Interviewer: One histidine on a target loop sits ringed by binder side chains. What are we looking at?

Designer: A HAD family phosphatase from Erysipelotrichales, possibly a single domain of it, paired with a nanobody. Every structure and binding outcome here is computed rather than measured.

Interviewer: The target sequence is: MEKGLLFDFNGTMFFDSPKHKIAWDVFSEKYRGKPISDDEMDHMHGQTNAQIIKVLMGEMSDEESEKLSKDKEALYREICLQQPESFHLAPGLTEVLDQLKMMQVPMTICTASIKENVDFFVSSFHLDKWFDVNNIIYDDGTHSNKISMFEDGAKRIGVPLSNCMIVEDSLSGIAFAHACHVEKIVAITTADKIEEYKNMPGVDEVIQDYYQFDLSFFQNK

The starting nanobody is: QVQLVESGGGLVQAGGSLRLSCAASGSLSSVLSRGWYRQAPGKQRELVAAITLFGGLNYADSVKGRFTISRDNAKNTVYLQMNSLKPGDTAVYYCNLIRLLRGIAYDYWGQGTQVTVSS

Structure prediction before any mutation:
């Protein structure tokens, strides 16, 4: 029975939270004249760029918030380029991807990132080395949450979700993965959150980097 | 509070059919999926079929083409139509509901209904 693999990207394959934080602060300085406060940051958790922008700057048209969202993501991409020492895939991931490719594991990426960011990641990390770029599921406006993204990802790689592993770092991504009834959910997080993540419904394994990644799921066809 | 009640199990000859029902009551906001699992003696509980919020279907390989999950939202009920039953389908069948509450996807389970397929 063939097993498949669906990766989240941000926070899962690329530990980029500090770069997003810097991007939001630069965005806030540019448009509000001040950095984001700790209280504002707490209210941004789990929200879309459009929601965050409206919280920071008030109600506006969808067209206005979308333009500002693209501006923030452009700042994020520039910050990545300005910080080359930390602009790399998660520790151990390259080795795991090489092994998965040698084993011919069907795999793709399911990300809430916009197309411009996906194109940036593909070129910057040479993701086409391991992935068919046409199979990457990204935010193209047709998905209201990650359930449909994971369903589409599984269809694209030709493996039923019941035979898939999902690797995720976010609470919402894990919740949506669990609702898909996938065979295995691997959560990736920091040492201080391991117990919280172990206790989440559906989580089968918690890792901190890809040196801890167990390939045995794919070896027992 | 979510309560799930299965019905429709029983004894059936190989090649026969059964239809399981699972009625849900209680706090039913933010349901992400409904499903059926089964557990044979001495084995782990396994997915049989699921239907997600957007109508996506997920079937175990062993039942694909023989079993069909469906739902009636007006009755808060999901069904499992089981055709061409085999002795290996003998198990306790549990209905499952997954509900999003404060960002966490919680499982709810029925008491189970026995399906026995005689050869």
């Amino acid at each position: 029975m063939e097993k498949g693999l669906l990766f989240d990207f941000n926070g899962t394959m690329f530990f980029d939270s500090p770069k997003h934080k810097i991007a939001w602060d630069v965005f806030s300085e540019k448009y509000r004249g001040k950095p984001i406060s700790d209280d504002e940051m707490d209210h941004m958790h789990g929200q879309t760029n459009a929601q965050i922008i409206k919280v920071l700057m008030g109600e506006m048209s969808d067209e206005e918030s979308e333009k500002l969202s693209k501006d923030k993501e452009a700042l994020y991409r520039e910050i990545c380029l300005q910080q080359p020492e930390s602009f790399h895939l998660a520790p151990g991931l390259t080795e795991v991807l090489d092994q998965l490719k040698m084993m011919q594991v069907p795999m793709t990426i399911c990300t809430a990132s916009i197309k411009e960011n996906v194109d940036f990641f593909v070129s910057s990390f040479h993701l086409d080395k391991w992935f068919d770029v046409n199979n990457i599921i990204y935010d193209d406006g047709t998905h209201s949450n990650k359930i449909s993204m994971f369903e589409d990802g599984a269809k694209r790689i030709g493996v039923p979700l019941s035979n898939c592993m999902i690797v995720e770092d976010s609470l919402s991504g894990i919740a949506f993965a669990h609702a898909c009834h996938v065979e295995k959910i691997v959560a990736i997080t920091t040492a201080d959150k391991i117990e919280e993540y172990k206790n989440m419904p559906g989580v089968d394994e918690v890792i901190q980097d890809y040196y801890q990644f167990d390939l045995s799921f794919f070896q027992n066809k | 509070q979510v309560q799930l009640v299965e019905s429709g199990g029983g004894l059936v000859q190989a090649g026969g059919s059964l239809r399981l029902s699972c009625a849900a009551s209680g706090s039913l906001s933010s349901v992400l999926s409904r499903g059926w699992y089964r557990q044979a003696p001495g084995k782990q509980r396994e997915l049989v079929a699921a239907i997600t919020l957007f109508g996506g279907l997920n079937y175990a390989d062993s039942v694909k083409g023989r079993f069909t999950i469906s739902r009636d939202n007006a009755k808060n009920t999901v069904y499992l139509q089981m055709n061409s039953l085999k002795p290996g389908d003998t198990a306790v069948y549990y209905c499952n509901l997954i509900r999003l509450l404060r960002g966490i996807a919680y499982d709810y389970w029925g008491q189970g209904t026995q399906v026995t397929v005689s050869s």

Numbering runs sequentially along each chain, with no antibody scheme. How do the two meet?

Designer: That histidine is the target's H181, surrounded by the binder's S33, Y37, L47, A50, N58 and I98. CDR1 and CDR3 lie along the target helix holding A175, F176, H178 and A179, while CDR2 reaches toward I147 and E151 on another helix.

Interviewer: Does Y59->A with D107->T undermine what the starting design does well?

Designer: Yes, severely, by prediction. In the starting design, CDR2's Y59 hydrogen-bonds through its backbone to the target's S162, and CDR3's D107 hydrogen-bonds to the target's H178. The mutant has no reliable docking. Threonine lacks the charge that may suit that histidine, but either mutation could be responsible.

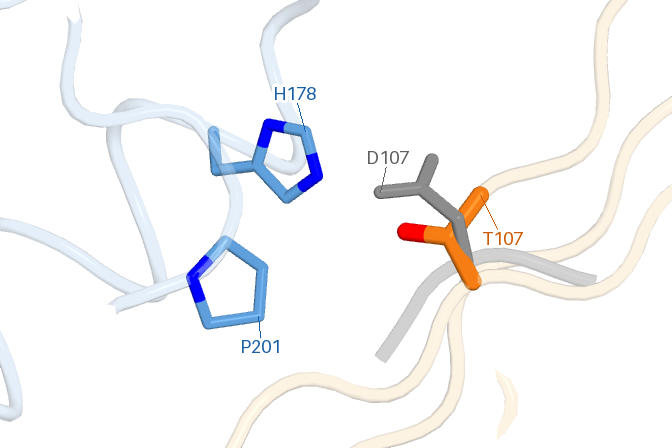
D107->T overlaid on the earlier pose near H178 and P201, with the old side chain gray, the new one orange and target residues blue. The close-ups each come from a single predicted structure, whose polar contacts are dashed; only those that persist from model to model count as bonds in the text.

Interviewer: What's the binding verdict on L53->Y with N96->Q?

Designer: Unfavorable: much weaker predicted binding. L53 in CDR2 only grazes the target's N145, and N96 in CDR3 its H181. Both replacements are larger, and the complex can't be placed with confidence. Such light contacts don't explain the loss.

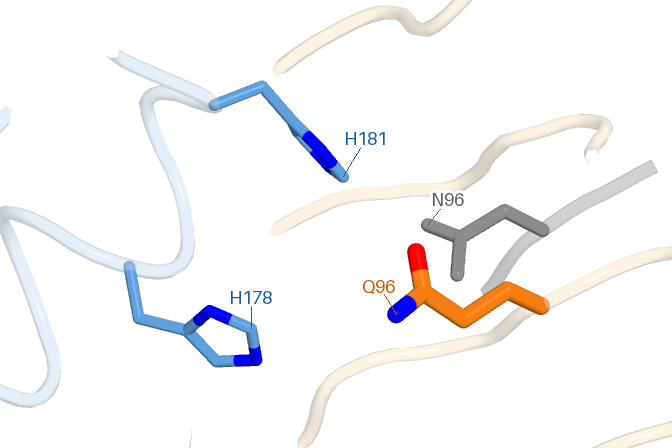
N96->Q with the target's H178 and H181.

Interviewer: Choose one label for L32->I: beneficial, detrimental, or neutral.

Designer: Detrimental, and heavily so in the model. CDR1's L32 nestles against a hydrophobic patch formed by the target's I147, F176 and A179. Isoleucine is just as greasy but branches nearer the backbone, and no dependable pose emerges. I infer that shape matters here.

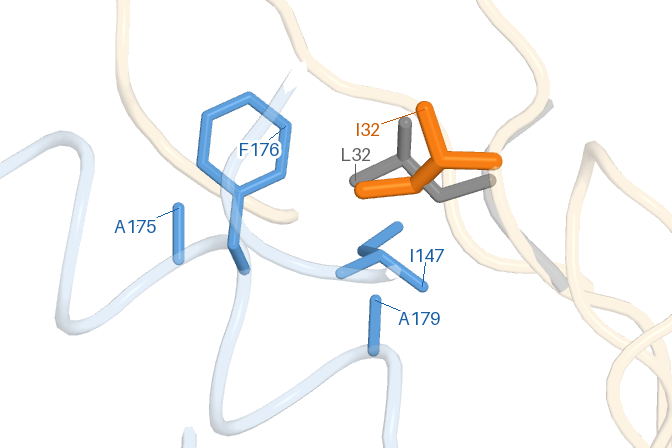
L32->I with the target's I147, A175, F176 and A179.

Interviewer: Can you tell me whether G56->A with I98->V improves affinity?

Designer: No, predicted affinity drops sharply. G56 in CDR2 skims the target's E151, while I98 in CDR3 rests against its H178, A179 and H181. The mutant's placement is uncertain. Valine may leave a gap, or alanine may strain a turn that needs glycine.

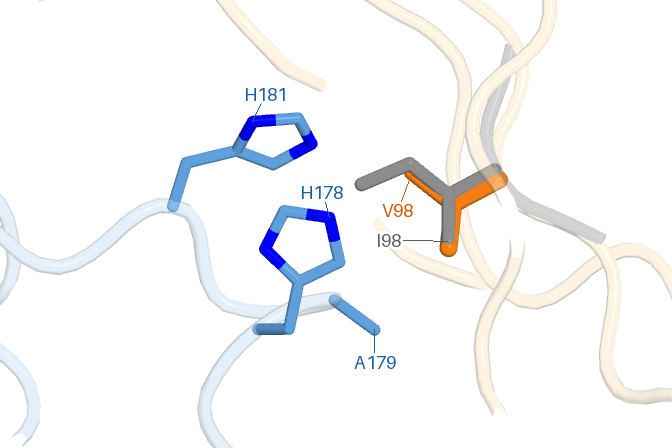
I98->V with the target's H178, A179 and H181.

Interviewer: Would N96->S with D107->P likely compromise the binder's hold?

Designer: Yes, the modelled hold is far worse, with no trustworthy arrangement of the pair. Serine shortens a side chain at the edge of the target's H181. Proline can't reproduce D107's side-chain hydrogen bond to H178 and also constrains the backbone, though I can't separate the two mutations.

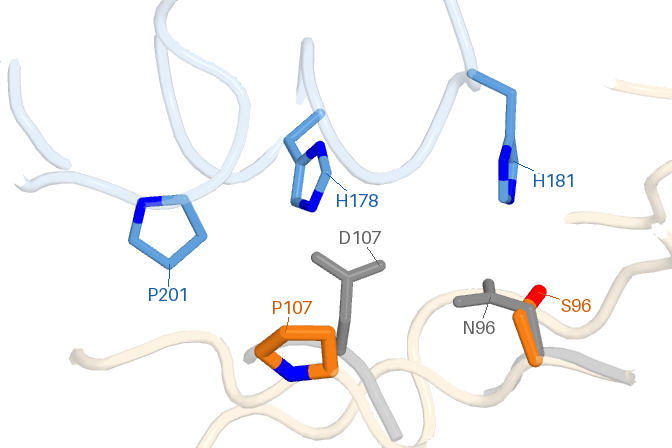
D107->P and N96->S overlaid on the earlier pose near the target's H178, H181 and P201.

Interviewer: Is A105->Y with D107->E something I'd regret ordering?

Designer: Probably; binding is expected to get much worse. CDR3's small A105 fits against the target's A175 and H178, where tyrosine could be crowded. Glutamate keeps D107's charge but carries it farther out. Without a credible pose, both explanations remain guesses.

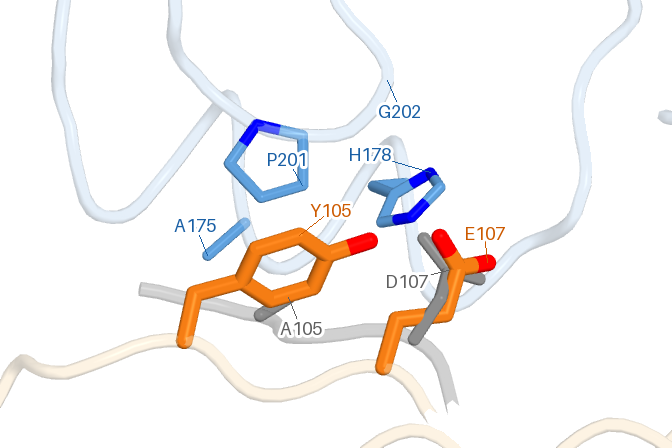
A105->Y and D107->E overlaid on the earlier pose near the target's A175, H178, P201 and G202.

Interviewer: Does I98->V with D107->E undermine the existing interface?

Designer: Yes, it's predicted to do far worse, and the docking is unresolved. Both original residues touch the target's H178, so shortening one and lengthening the other may spoil the fit around that ring. Neither mutation is tested alone.

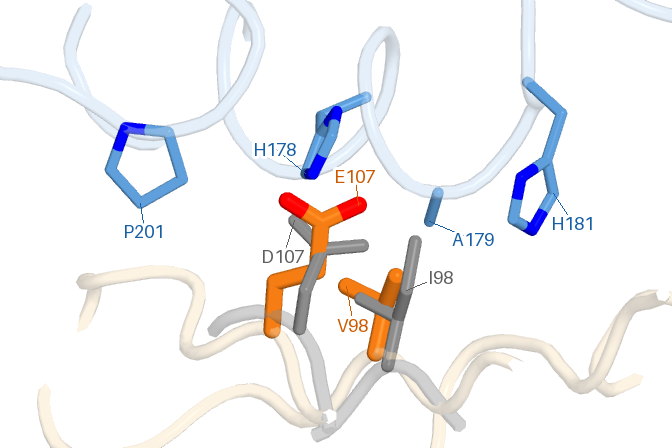
I98->V and D107->E with the target's H178, A179, H181 and P201.

Interviewer: What's the verdict on L32->Y with I98->F?

Designer: Strongly unfavorable, according to the computation, which finds no convincing binding mode. The binder's L32 and I98 both meet the target's A179. Two aromatic rings may be too bulky to sit that close to the helix.

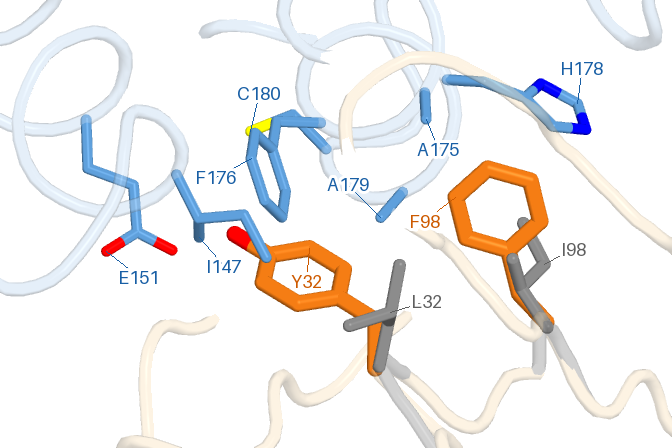
L32->Y and I98->F overlaid on the earlier pose near the target's I147, E151, A175, F176, H178, A179 and C180.

Interviewer: Which label fits S33->G?

Designer: Detrimental, by a wide predicted margin. CDR1's S33 hydrogen-bonds to the target's H181 and to the backbone of A179. Glycine removes the hydroxyl and loosens the loop, and either effect could explain why the mutant finds no settled position.

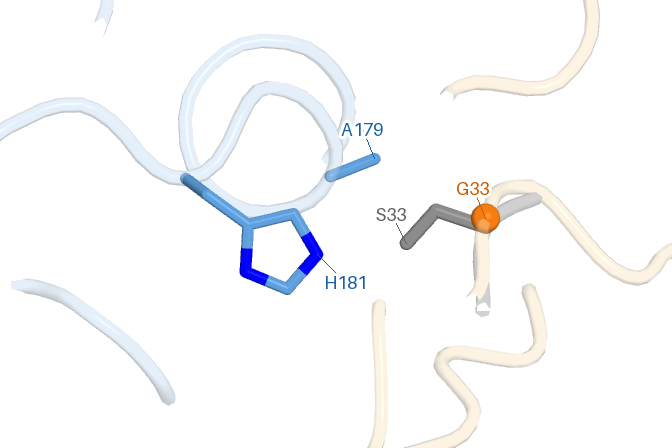
S33->G with the target's A179 and H181.

Interviewer: Does F54->Y improve affinity?

Designer: Yes, predicted affinity improves. CDR2's F54 lies against the target's N145, I147 and S148. Tyrosine keeps the first two, trades S148 for S144 and adds a hydrogen bond to N145. A polar group seems to suit this largely polar edge. This mutant becomes the current lead.

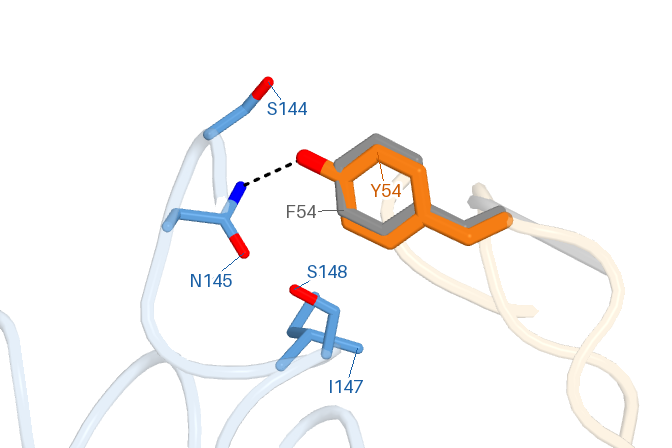
F54->Y with the target's S144, N145, I147 and S148.

Interviewer: Would N58->Y compromise the current lead's hold?

Designer: Yes, the predicted hold weakens greatly. In the lead, CDR2's N58 hydrogen-bonds to the target's S162 and to the backbone of S162 and C180. Tyrosine still touches L161 and bonds to E151, but forfeits that network. The binder's T52 also loses its packing with E151, D61 its bond to N163, and I98 its contact with H181. The ring apparently can't stand in for a compact amide.

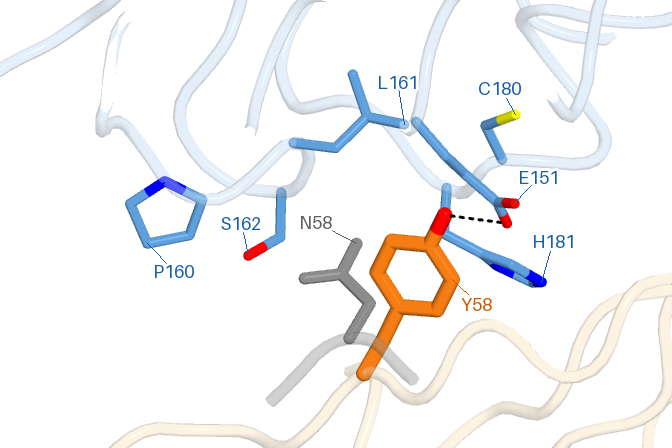
N58->Y with the target's E151, P160, L161, S162, C180 and H181.

Interviewer: Would I regret ordering S33->A?

Designer: Probably; computed binding falls far below the current lead's. Alanine touches the target's A179, but serine's hydrogen bonds to A179 and H181 are gone. Since glycine also fares badly, the hydroxyl looks like the important feature.

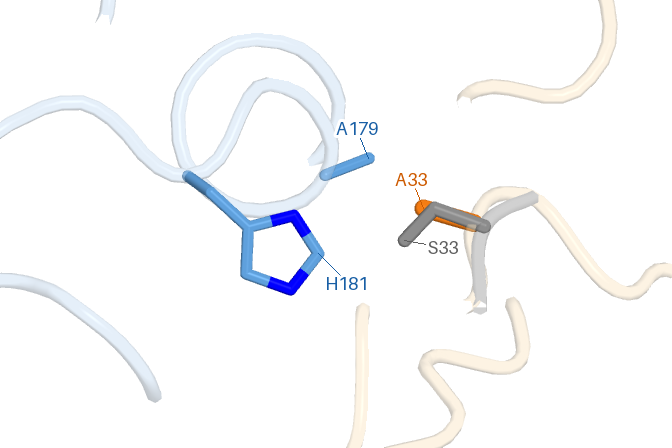
S33->A with the target's A179 and H181.

Interviewer: Does L32->F with L100->V undermine what the current lead does well?

Designer: Yes, it's predicted to bind less well. F32 keeps the target's I147 and F176 but loses A179. In CDR3, V100 retains leucine's contact with F176 and adds A175. Meanwhile, the binder's I104 parts from P201, and A105 from H178. The packing along the helix seems to shift, though I can't blame either mutation alone.

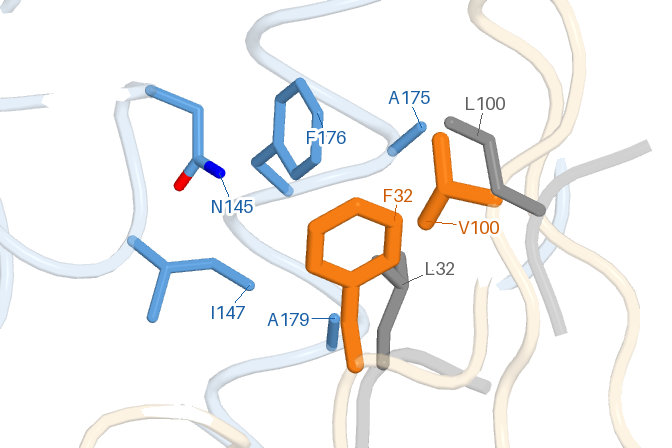
L32->F and L100->V with the target's N145, I147, A175, F176 and A179.

Interviewer: What's the binding verdict on Y59->F with A105->G?

Designer: Indifferent: no real predicted change, so the current lead stays. Position 59 only brushes the target's S162, with or without its hydroxyl. G105 has just faint contact with A175, H178 and P201, while the binder's S33 gains packing against A179. Alanine's methyl may contribute little, or the changes may offset each other.

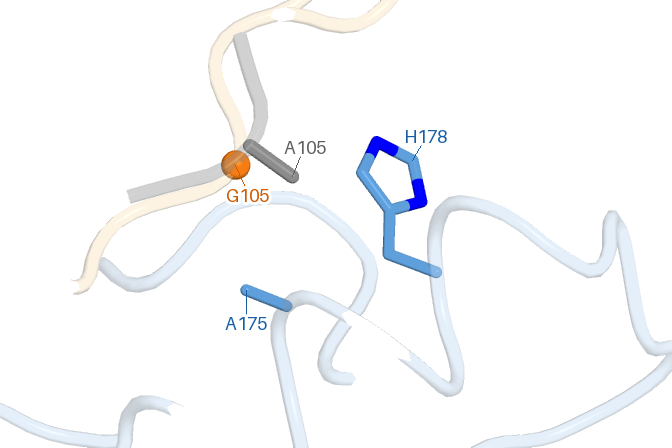
A105->G with the target's A175 and H178.

Interviewer: Beneficial, detrimental, or neutral: Y54->T with G103->E?

Designer: Beneficial in the prediction, and both mutations carry forward into the current lead. T54 gives up tyrosine's contacts with the target's S144, N145 and I147 and hydrogen-bonds to E151. In CDR3, G103 hardly reaches the target's L171 and A175, whereas glutamate lies against L171 and hydrogen-bonds to H45. The binder's T52 loses its packing with E151, and D61 its bond to N163. The new polar pairings plausibly outweigh those losses, but the credit can't be divided.

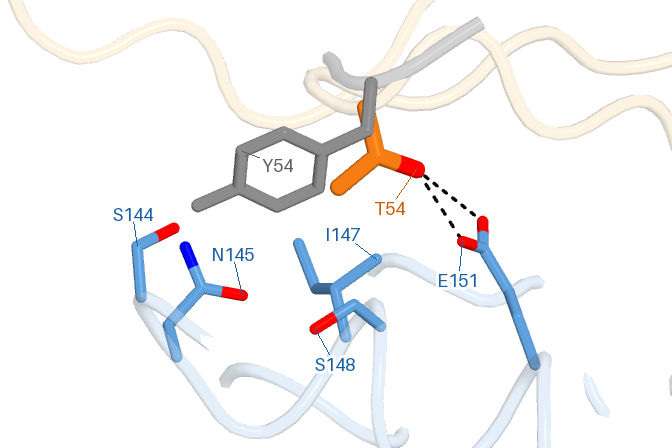
Y54->T with the target's S144, N145, I147, S148 and E151.

Interviewer: Can you tell me whether A50->N improves affinity?

Designer: No, modelled affinity drops steeply. CDR2's A50 sits against the target's H181. Asparagine still touches it, but the binder's N58 loses its packing and hydrogen bonds with S162. The larger side chain probably disturbs that neighboring network.

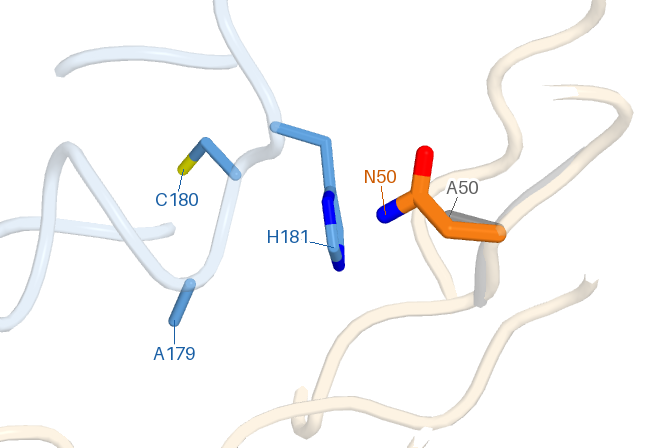
A50->N with the target's A179, C180 and H181.

Interviewer: Which design comes out best overall?

Designer: The one carrying F54->T, reached by way of tyrosine, and G103->E. Its interface is confidently modelled, and its predicted binding is far better than the starting design's.

Its sequence is: QVQLVESGGGLVQAGGSLRLSCAASGSLSSVLSRGWYRQAPGKQRELVAAITLTGGLNYADSVKGRFTISRDNAKNTVYLQMNSLKPGDTAVYYCNLIRLLREIAYDYWGQGTQVTVSS

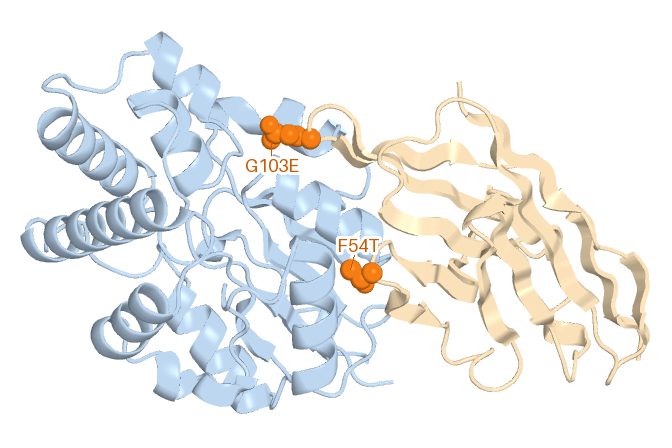
The whole final complex, with the target pale blue, the binder pale orange and side chains that differ from the start as orange spheres.

Interviewer: So what does this target want from a binder?

Designer: The predictions favor a close fit around the target's H181 and the loop holding S162: a hydroxyl at binder position 33, a small side chain at 50 and a compact amide at 58. The framework's Y37 and L47 also contact H181, though neither is varied.

Along the adjoining helix, they favor leucine at 32 against the hydrophobic patch. Isoleucine at 98 and aspartate at 107 look worth keeping beside H178, although that evidence comes only from paired mutations.

The predicted gains lie at the rim, with a hydroxyl at 54 to meet the target's N145 or E151 and, alongside threonine there, glutamate at 103 reaching H45 and L171. Avoid adding bulk at 50 or 58, stripping the hydroxyl from 33, or assuming that a similar hydrophobic residue can replace L32.